The most distinctive residue at this site is a tryptophan, set right after a proline in one of the target's strands. The target is the ethanolamine utilization protein EutQ from Alphaproteobacteria, possibly just one domain of it, and the binder is a nanobody.

Target sequence: MSDAKKYDGNAIDLTVKEGGGGNVVATVNCAISNKLGGGIGVFENCHIPWTVTYDEIIYGLKGTMEIHTEEGIHTVGAGDIMWLPAGTELIYVANEAAKFFFAVAPCTESKAGQSTVVHTPVPPEPKS

Starting nanobody: EVQLVESGGGLVQAGGSLRLSCVASGIISDELLFAWYRQPPGNERDWVATIWRRVRIYADSVKGRFTVSRDNAKNTLYLQMNSLEPEDTATYYCWDYNNQIWGQGTLVTVSS

Modelled complex:
Amino acid sequence: MSDAKKYDGNAIDLTVKEGGGGNVVATVNCAISNKLGGGIGVFENCHIPWTVTYDEIIYGLKGTMEIHTEEGIHTVGAGDIMWLPAGTELIYVANEAAKFFFAVAPCTESKAGQSTVVHTPVPPEPKS
Amino acid sequence: EVQLVESGGGLVQAGGSLRLSCVASGIISDELLFAWYRQPPGNERDWVATIWRRVRIYADSVKGRFTVSRDNAKNTLYLQMNSLEPEDTATYYCWDYNNQIWGQGTLVTVSS
Repeated sequence: MSDAKKYDGNAIDLTVKEGGGGNVVATVNCAISNKLGGGIGVFENCHIPWTVTYDEIIYGLKGTMEIHTEEGIHTVGAGDIMWLPAGTELIYVANEAAKFFFAVAPCTESKAGQSTVVHTPVPPEPKS
Repeated sequence: EVQLVESGGGLVQAGGSLRLSCVASGIISDELLFAWYRQPPGNERDWVATIWRRVRIYADSVKGRFTVSRDNAKNTLYLQMNSLEPEDTATYYCWDYNNQIWGQGTLVTVSS
């Protein structure tokens, strides 16, 4: 079993890779806990379709994102808490960088400290 | 291979409405992410609206005026544009994210 460990969230590299719309770093994943996962992430300039397969809480750290569901739009800014039950179909919308903490249950398969790239394509130029 | 063909563009007076269609040559489904973009004359292509399953999202400039929808039985995506303004003048394109293809575009001109 792992010892208690502090992660310096401000030292985590959240650079969004070319062609991506986000970077999600799971500091706690299934390699550390078989019940809970969590970490921090950033979404920027993206529309990310996602079906949540786990229960999730998001806490906004900086900037603003929108979570669009069939039933409504939820704005998540700094200090907001968002509950996402498993099965939720959504699109994350971030026009500028939105940084957040997240926790999921059960844990995720991502190894601790690894980035998860969430793809939102940069649209190509239109065909002539 | 999927091809997308937009239609329904034209000249309309400010305050008017148009309905754009985007017909796909292949079968479309709720799992495919589709979007409408527009390119105003002399400008870059701007995002307008996206549809995925039953979730629809809109650029701030068109919220409340435009509605995106799809009819899978007809392999067609729609953009209903109401309360048109001159700044809505653009070539409108549909985009299939999963297949990475654009349509050829349909020109909308809104006169004052």

All structures and binding changes here are computed, and none comes from a bench measurement. Numbering runs sequentially along each chain, without an antibody scheme. Each mutant is compared with the baseline, meaning the best design so far.

## Position 50

The first replacement is threonine 50 to leucine, in the binder's CDR2. The starting nanobody has no reliable placement on the target, so the threonine has no known partners. Predicted binding goes down, and the start remains the baseline. The mutant cannot be placed either, which leaves no structural explanation.

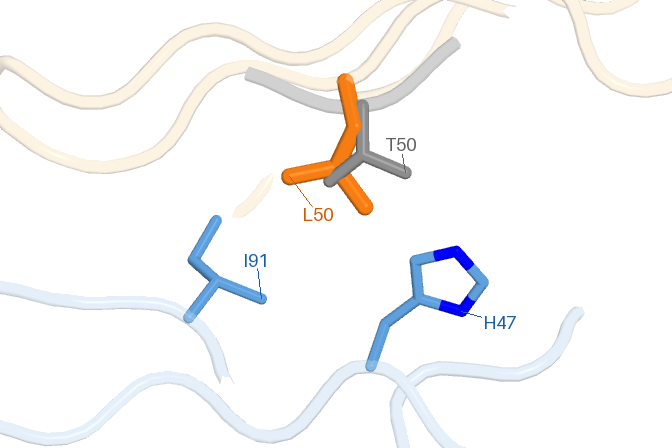
Threonine 50 to leucine near target His47 and Ile91, with old side chains in gray, new ones in orange and target residues in blue. In every panel, a dashed line is a polar contact in that particular model; a bond that most other predictions lack is treated as absent in the text.

## Positions 53 and 54

Arginine 53 to leucine and arginine 54 to valine remove two positive charges from CDR2, neither with assignable contacts. Due to this pair, the modelled interaction is undermined, and the baseline stays. The docking is still uncertain, so the cause is open.

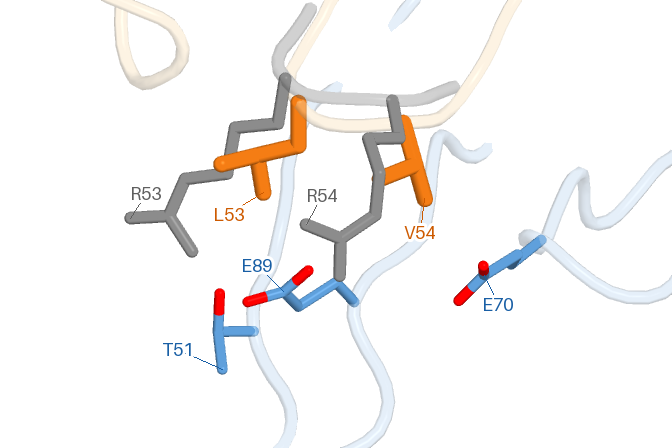
Arginine 53 to leucine and arginine 54 to valine, with target Thr51, Glu70 and Glu89.

## Positions 54 and 97

Arginine 54 to aspartate reverses a CDR2 charge, while tyrosine 97 to isoleucine removes a CDR3 ring. Again, the old partners are unknown. If tested, this mutant should come out behind the baseline, and it is dropped. No dependable complex emerges to show why.

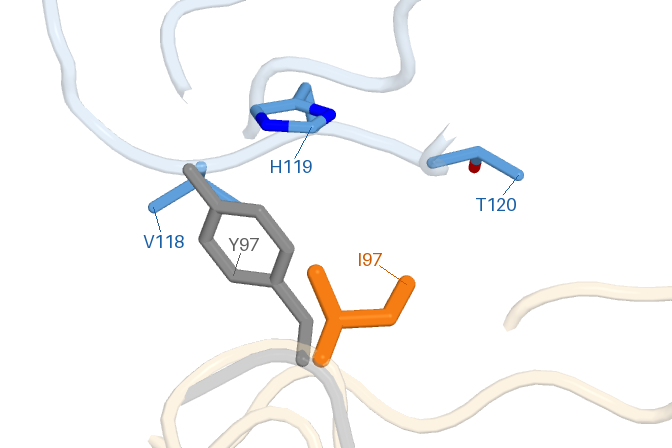
Tyrosine 97 to isoleucine near target Val118, His119 and Thr120, with the old binder laid onto the new pose.

## Position 53

Arginine 53 to lysine keeps the charge of a residue that has no defined contacts yet. Predicted binding goes up sharply, and this becomes the baseline.

The nanobody now has a credible pose, with Lys53 forming a salt bridge to target Glu89 and a hydrogen bond to target Thr51. Arginine is positive too, so charge alone cannot explain it. Lysine's compact amino group may fit here better than arginine's broad, flat tip.

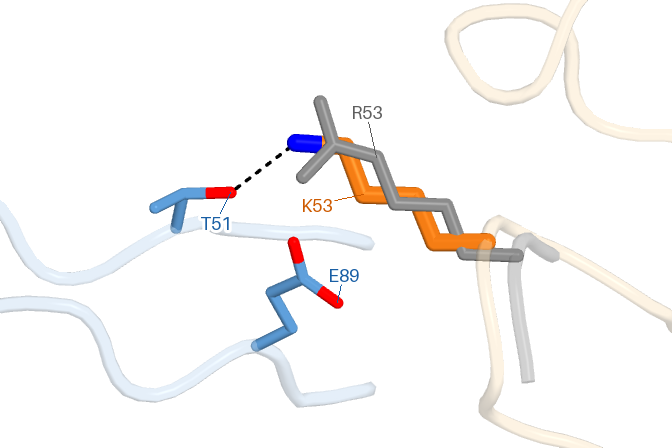
Arginine 53 to lysine, with target Thr51 and Glu89.

## Positions 52 and 95

This mutant combines tryptophan 52 to aspartate with tryptophan 95 to isoleucine. The binder's Trp52, in CDR2, lies against target Pro49, Trp50, Glu89, Leu90 and Ile91, and its Trp95, in CDR3, meets target Pro124. The modelled interaction is badly undermined, so both are discarded.

The pose is no longer trustworthy. Trading a broad ring for a small acid beside Glu89 is a plausible cause, though the other replacement may contribute.

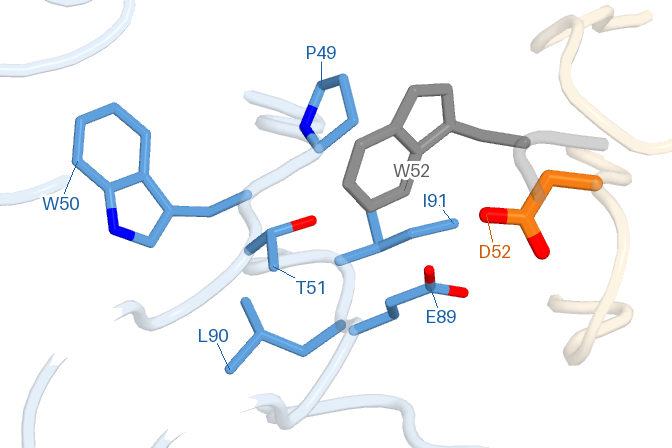
Tryptophan 52 to aspartate, with target Pro49, Trp50, Glu89, Leu90 and Ile91.

## Positions 50 and 97

Next come threonine 50 to alanine and tyrosine 97 to tryptophan. The threonine only grazes target His47 and Ile91. The tyrosine hydrogen-bonds to the backbone of target His119 and rests against Thr120 and Pro121. This mutant should come out far behind the baseline and is not kept.

Its placement is uncertain. Tryptophan lacks tyrosine's hydroxyl and needs more room, which could matter, but the effects cannot be separated.

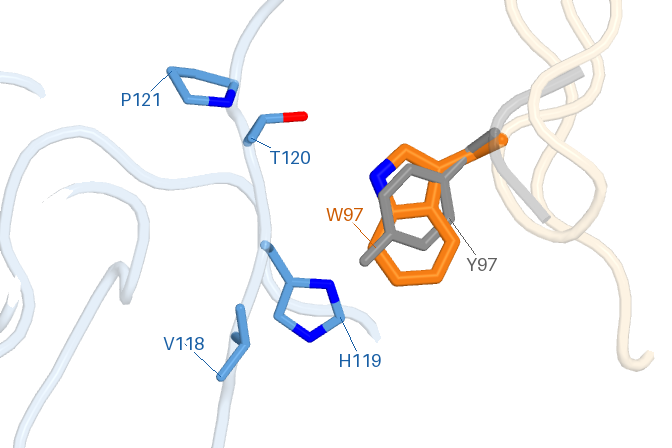
Tyrosine 97 to tryptophan, with target Val118, His119, Thr120 and Pro121.

## Positions 55 and 57

Valine 55 to alanine and isoleucine 57 to threonine shrink two CDR2 side chains. The valine touches target His68, Thr69, Leu90 and Ile91, and the isoleucine touches target His47, His68, Ile91 and Val93. Computed binding goes down steeply, and the baseline stands.

No convincing pose survives. Perhaps too much nonpolar surface disappears at once around His68 and Ile91.

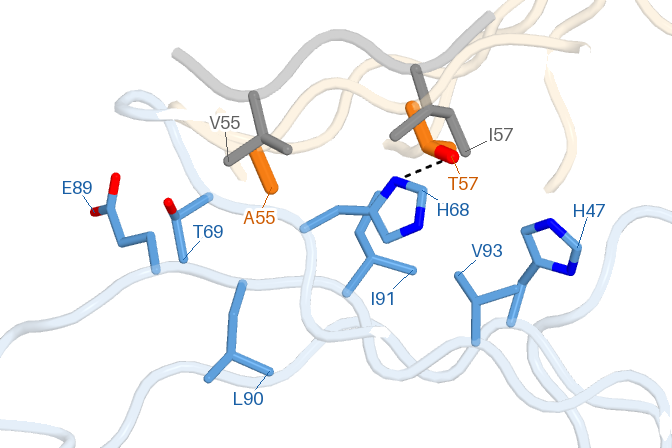
Valine 55 to alanine and isoleucine 57 to threonine, with target His47, His68, Thr69, Leu90, Ile91 and Val93.

## Positions 53 and 55

Here the replacements are lysine 53 to tyrosine and valine 55 to tyrosine. The lysine bonds to target Glu89 and Thr51, while the valine sits by target His68 and Ile91. Due to the two rings, the predicted interaction is severely undermined, and neither is retained.

The nanobody cannot be placed reliably. Tyrosine cannot make the salt bridge at 53 and may be too bulky at 55.

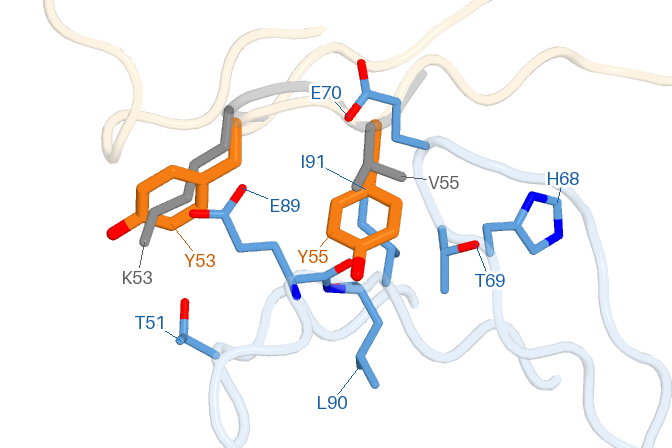
Lysine 53 to tyrosine and valine 55 to tyrosine, laid onto the earlier design's pose, with target Thr51, His68, Glu89 and Ile91.

## Positions 33 and 55

Leucine 33 to methionine, in CDR1, comes with valine 55 to isoleucine. The leucine contacts target Pro49 and Pro121, and the valine contacts target His68, Thr69, Leu90 and Ile91. If tested, this mutant should come out ahead, so it takes over as the baseline.

Met33 now lies against target His47 and Pro49, and Ile55 keeps the valine's partners while adding Glu89. The binder's Tyr97 gains a hydrogen bond to target His47, though Lys53 loses its bond to target Thr51. Both new side chains reach further while staying nonpolar, which probably improves the fit.

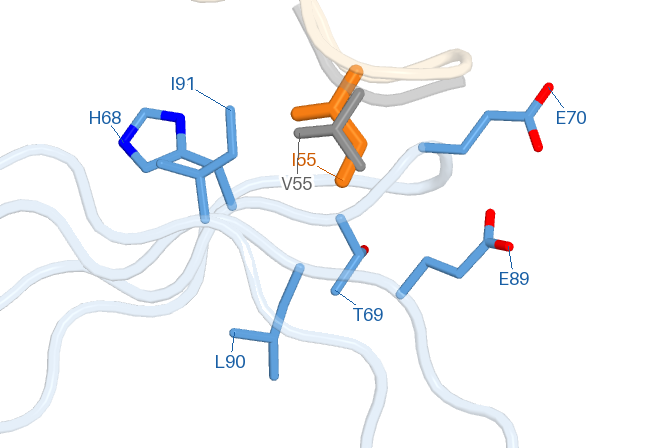
Valine 55 to isoleucine, with target His68, Thr69, Glu89, Leu90 and Ile91.

## Positions 53 and 97

Lysine 53 to glutamine and tyrosine 97 to leucine alter the residues that bond to target Glu89 and His47, respectively. Predicted binding goes down heavily, and the pair is set aside.

The docking becomes unreliable. Glutamine has no charge and leucine no hydroxyl, so losing both polar links is the likely reason.

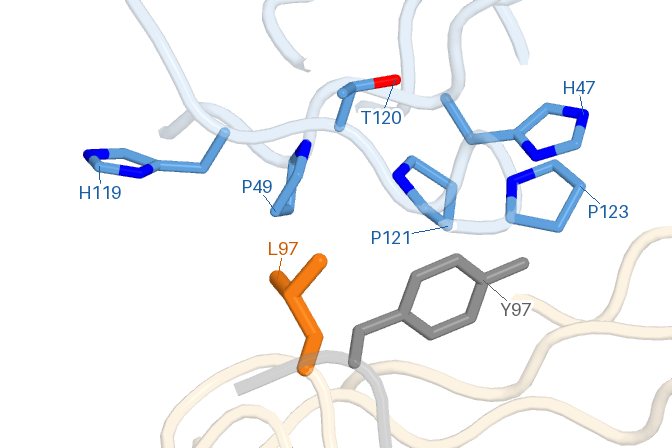
Tyrosine 97 to leucine, with target His47, Pro49, His119 and Pro121.

## Positions 53 and 55 again

This mutant pairs lysine 53 to asparagine with isoleucine 55 to valine. The lysine holds the bridge to target Glu89, and the isoleucine spans target His68, Thr69, Glu89, Leu90 and Ile91. The modelled interaction is strongly undermined, leaving the baseline unchanged.

Asn53 still touches Glu89, without a salt bridge. Val55 keeps only Thr69 and Glu89, although Met33 picks up target Ile91. Valine served in an earlier baseline, so the missing charge is the stronger suspect.

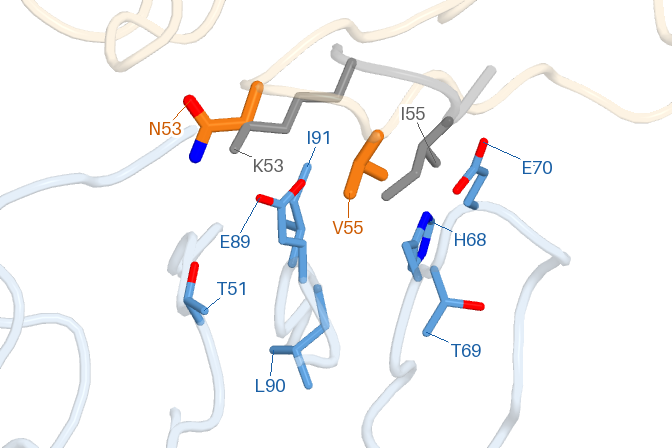
Lysine 53 to asparagine and isoleucine 55 to valine, with target His68, Thr69, Glu89, Leu90 and Ile91.

## Positions 52 and 97

Tryptophan 52 to methionine and tyrosine 97 to valine remove the ring covering target Pro49, Trp50 and Ile91 and the ring bonded to target His47. This mutant should finish well behind the baseline and goes no further.

It has no dependable pose. Both new side chains are hydrophobic, which suggests that ring shape or hydrogen bonding matters at one or both positions.

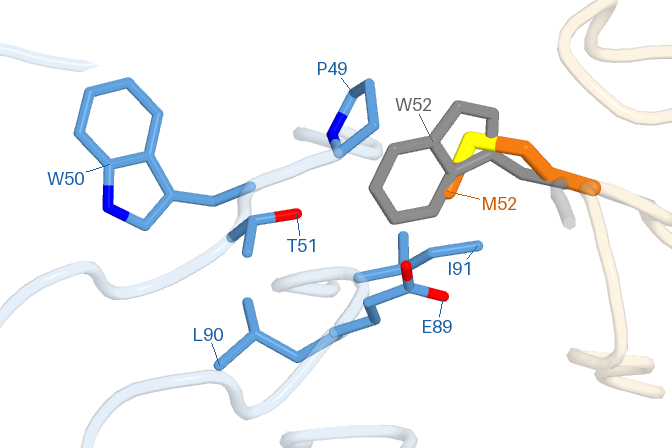
Tryptophan 52 to methionine, with target Pro49, Trp50, Glu89, Leu90 and Ile91.

## Position 55

Isoleucine 55 to threonine is made alone, amid target His68, Thr69, Glu89, Leu90 and Ile91. Computed binding goes down a long way, so isoleucine stays.

Thr55 loses Glu89 and Leu90. Elsewhere, Met33 reaches target Ile91 and Lys53 regains its bond to target Thr51, evidently without compensating. Threonine is branched like isoleucine but smaller and polar, so this spot seems to need hydrocarbon.

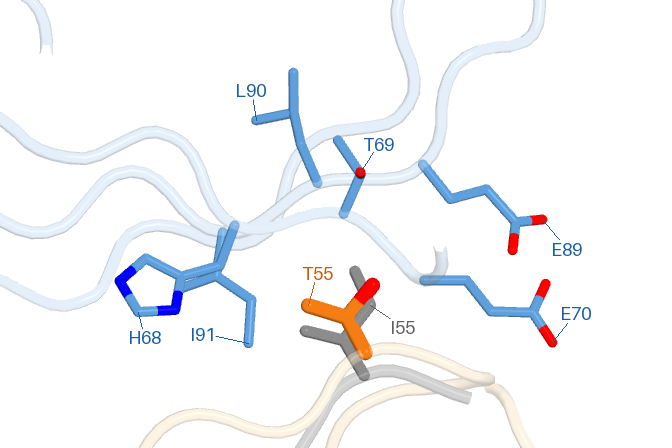
Isoleucine 55 to threonine, with target His68, Thr69, Glu89, Leu90 and Ile91.

## Positions 57 and 95

Isoleucine 57 to threonine is now paired with tryptophan 95 to tyrosine. The isoleucine contacts target His47, His68 and Ile91, and the tryptophan contacts target Pro123 and Pro124. Due to these replacements, the predicted interaction is reinforced, and both enter the baseline.

Thr57 hydrogen-bonds to target His68 and meets Gly72 and Ile73, while Tyr95 just brushes Pro123. The binder's framework Trp47 shifts from target His47 to His68, Met33 gains Ile91, Trp102 gains Pro124, and Ile55 loses Glu89. The new hydrogen bond may help, though it is not isolated. The earlier loss with Thr57 could therefore reflect the alanine that accompanied it.

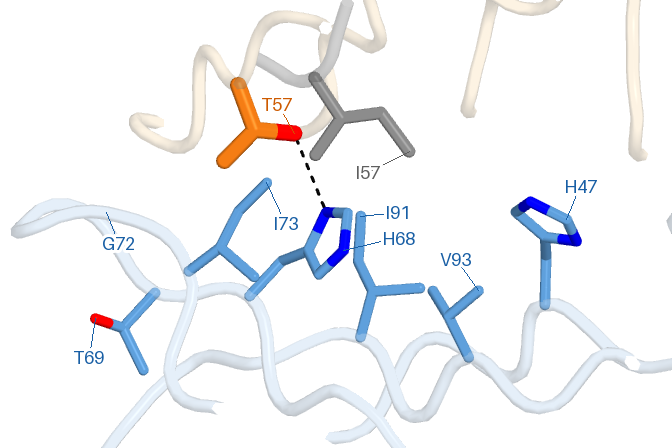
Isoleucine 57 to threonine, with target His47, His68, Gly72, Ile73 and Ile91.

## Positions 58 and 97

Tyrosine 58 to glutamate changes a CDR2 residue that only skims target Ile73, and tyrosine 97 to arginine changes one that leans on and bonds to target His47. If tested, the mutant should come out behind the baseline, so it is left out.

Glu58 remains marginal. Arg97 bonds to the backbone of His47 but loses the close packing, suggesting that a hydrogen bond alone may not replace the ring.

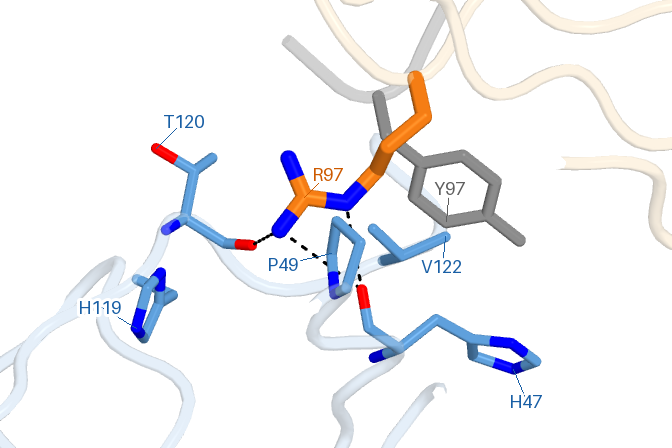
Tyrosine 97 to arginine, with target His47, Pro49, His119 and Thr120.

## Position 55 again

Isoleucine 55 to lysine puts a charge against target His68, Thr69, Leu90 and Ile91. Predicted binding goes down drastically, and the baseline holds.

No reliable pose remains. Despite the target's nearby glutamates, the cost of burying a charge probably outweighs any attraction.

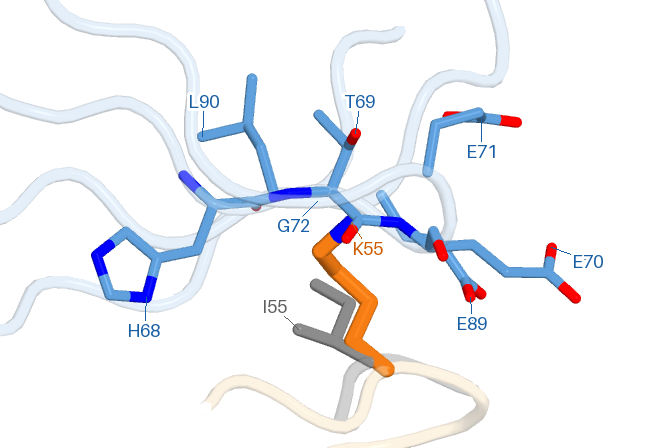
Isoleucine 55 to lysine, laid onto the earlier design's pose, with target His68, Thr69, Glu70, Glu89 and Leu90.

## Positions 33 and 100

Methionine 33 to phenylalanine comes with glutamine 100 to lysine, in CDR3. The methionine touches target His47, Pro49 and Ile91, and the glutamine lightly meets target Val118, His119 and Thr120. The modelled interaction is greatly undermined, and neither replacement is kept.

Phe33 has the same partners as methionine, and Lys100 reaches target Pro121. The contacts do not explain a loss this large.

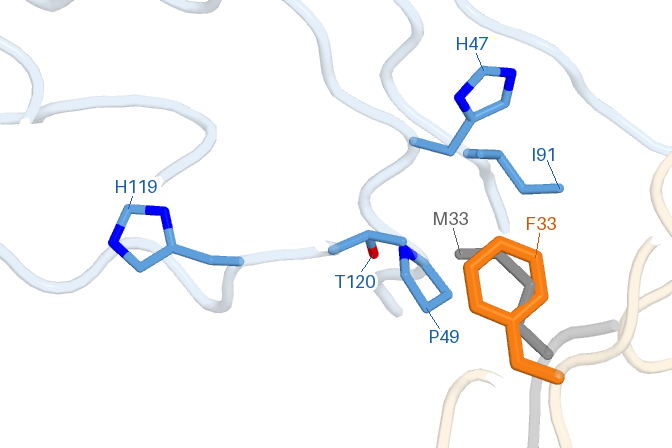
Methionine 33 to phenylalanine, with target His47, Pro49 and Ile91.

## Positions 50 and 58

Threonine 50 to leucine returns, alongside tyrosine 58 to valine. The old residues make only glancing contact with target Ile91 and Ile73, respectively. This mutant should come out ahead of the baseline, and both replacements are adopted.

Leu50 settles against Ile91, Val58 stays peripheral, and the binder's Trp102 loses target Pro124. Added nonpolar contact is a plausible reason, though the valine may contribute. Leu50 alone fared worse in the starting design, so its value may depend on an established interface.

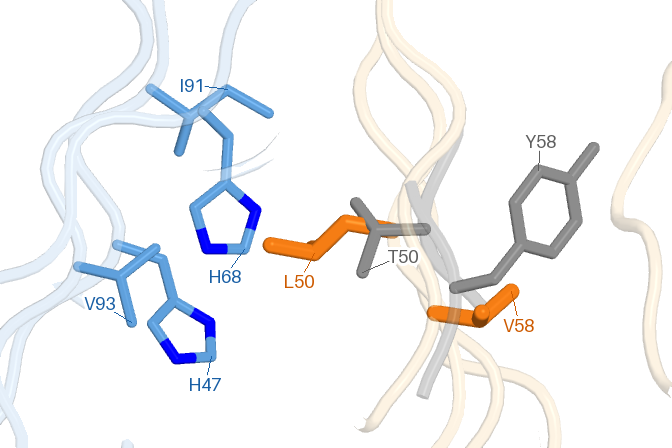
Threonine 50 to leucine and tyrosine 58 to valine, with target His47, His68, Ile91 and Val93.

## What the target wants

The best design overall carries Met33, Leu50, Lys53, Ile55, Thr57, Val58 and Tyr95. It has a confidently modelled interface and is predicted to bind far better than the start.

Final nanobody: EVQLVESGGGLVQAGGSLRLSCVASGIISDELMFAWYRQPPGNERDWVALIWKRIRTVADSVKGRFTVSRDNAKNTLYLQMNSLEPEDTATYYCYDYNNQIWGQGTLVTVSS

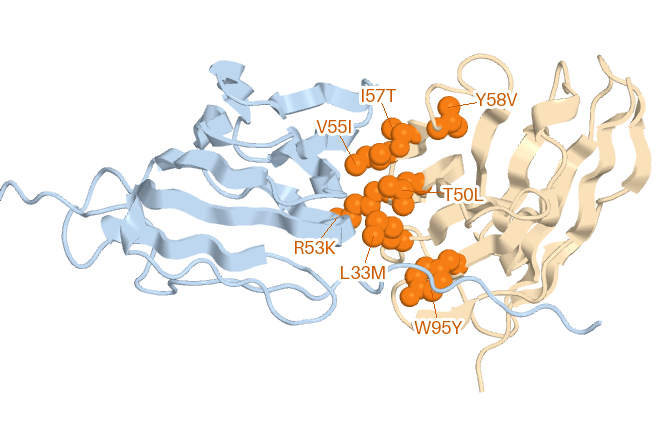
The whole final complex, with the target in pale blue, the binder in pale orange and side chains that differ from the start as orange spheres.

The predictions favor a binder that covers the target's strands mainly with CDR2. Target Ile91 is the nonpolar hub, surrounded by the binder's Met33, Leu50, Trp52 and Ile55, with Trp52 also spreading over target Pro49 and Trp50. The best-supported choices, each backed by single replacements, are lysine at 53, facing target Glu89, and a branched hydrophobic residue at 55, preferably isoleucine.

Around that core, the models favor hydroxyls facing the target's histidines: Thr57 for His68 and Tyr97 for His47. The binder's Trp47 and Arg54 add contact with target His68 and Glu70, respectively.

Avoid polar or charged side chains at 55, and arginine at 53. On the weaker evidence of paired replacements, also avoid neutral residues at 53, very small or bulky ones at 55, and giving up Trp52 or Tyr97.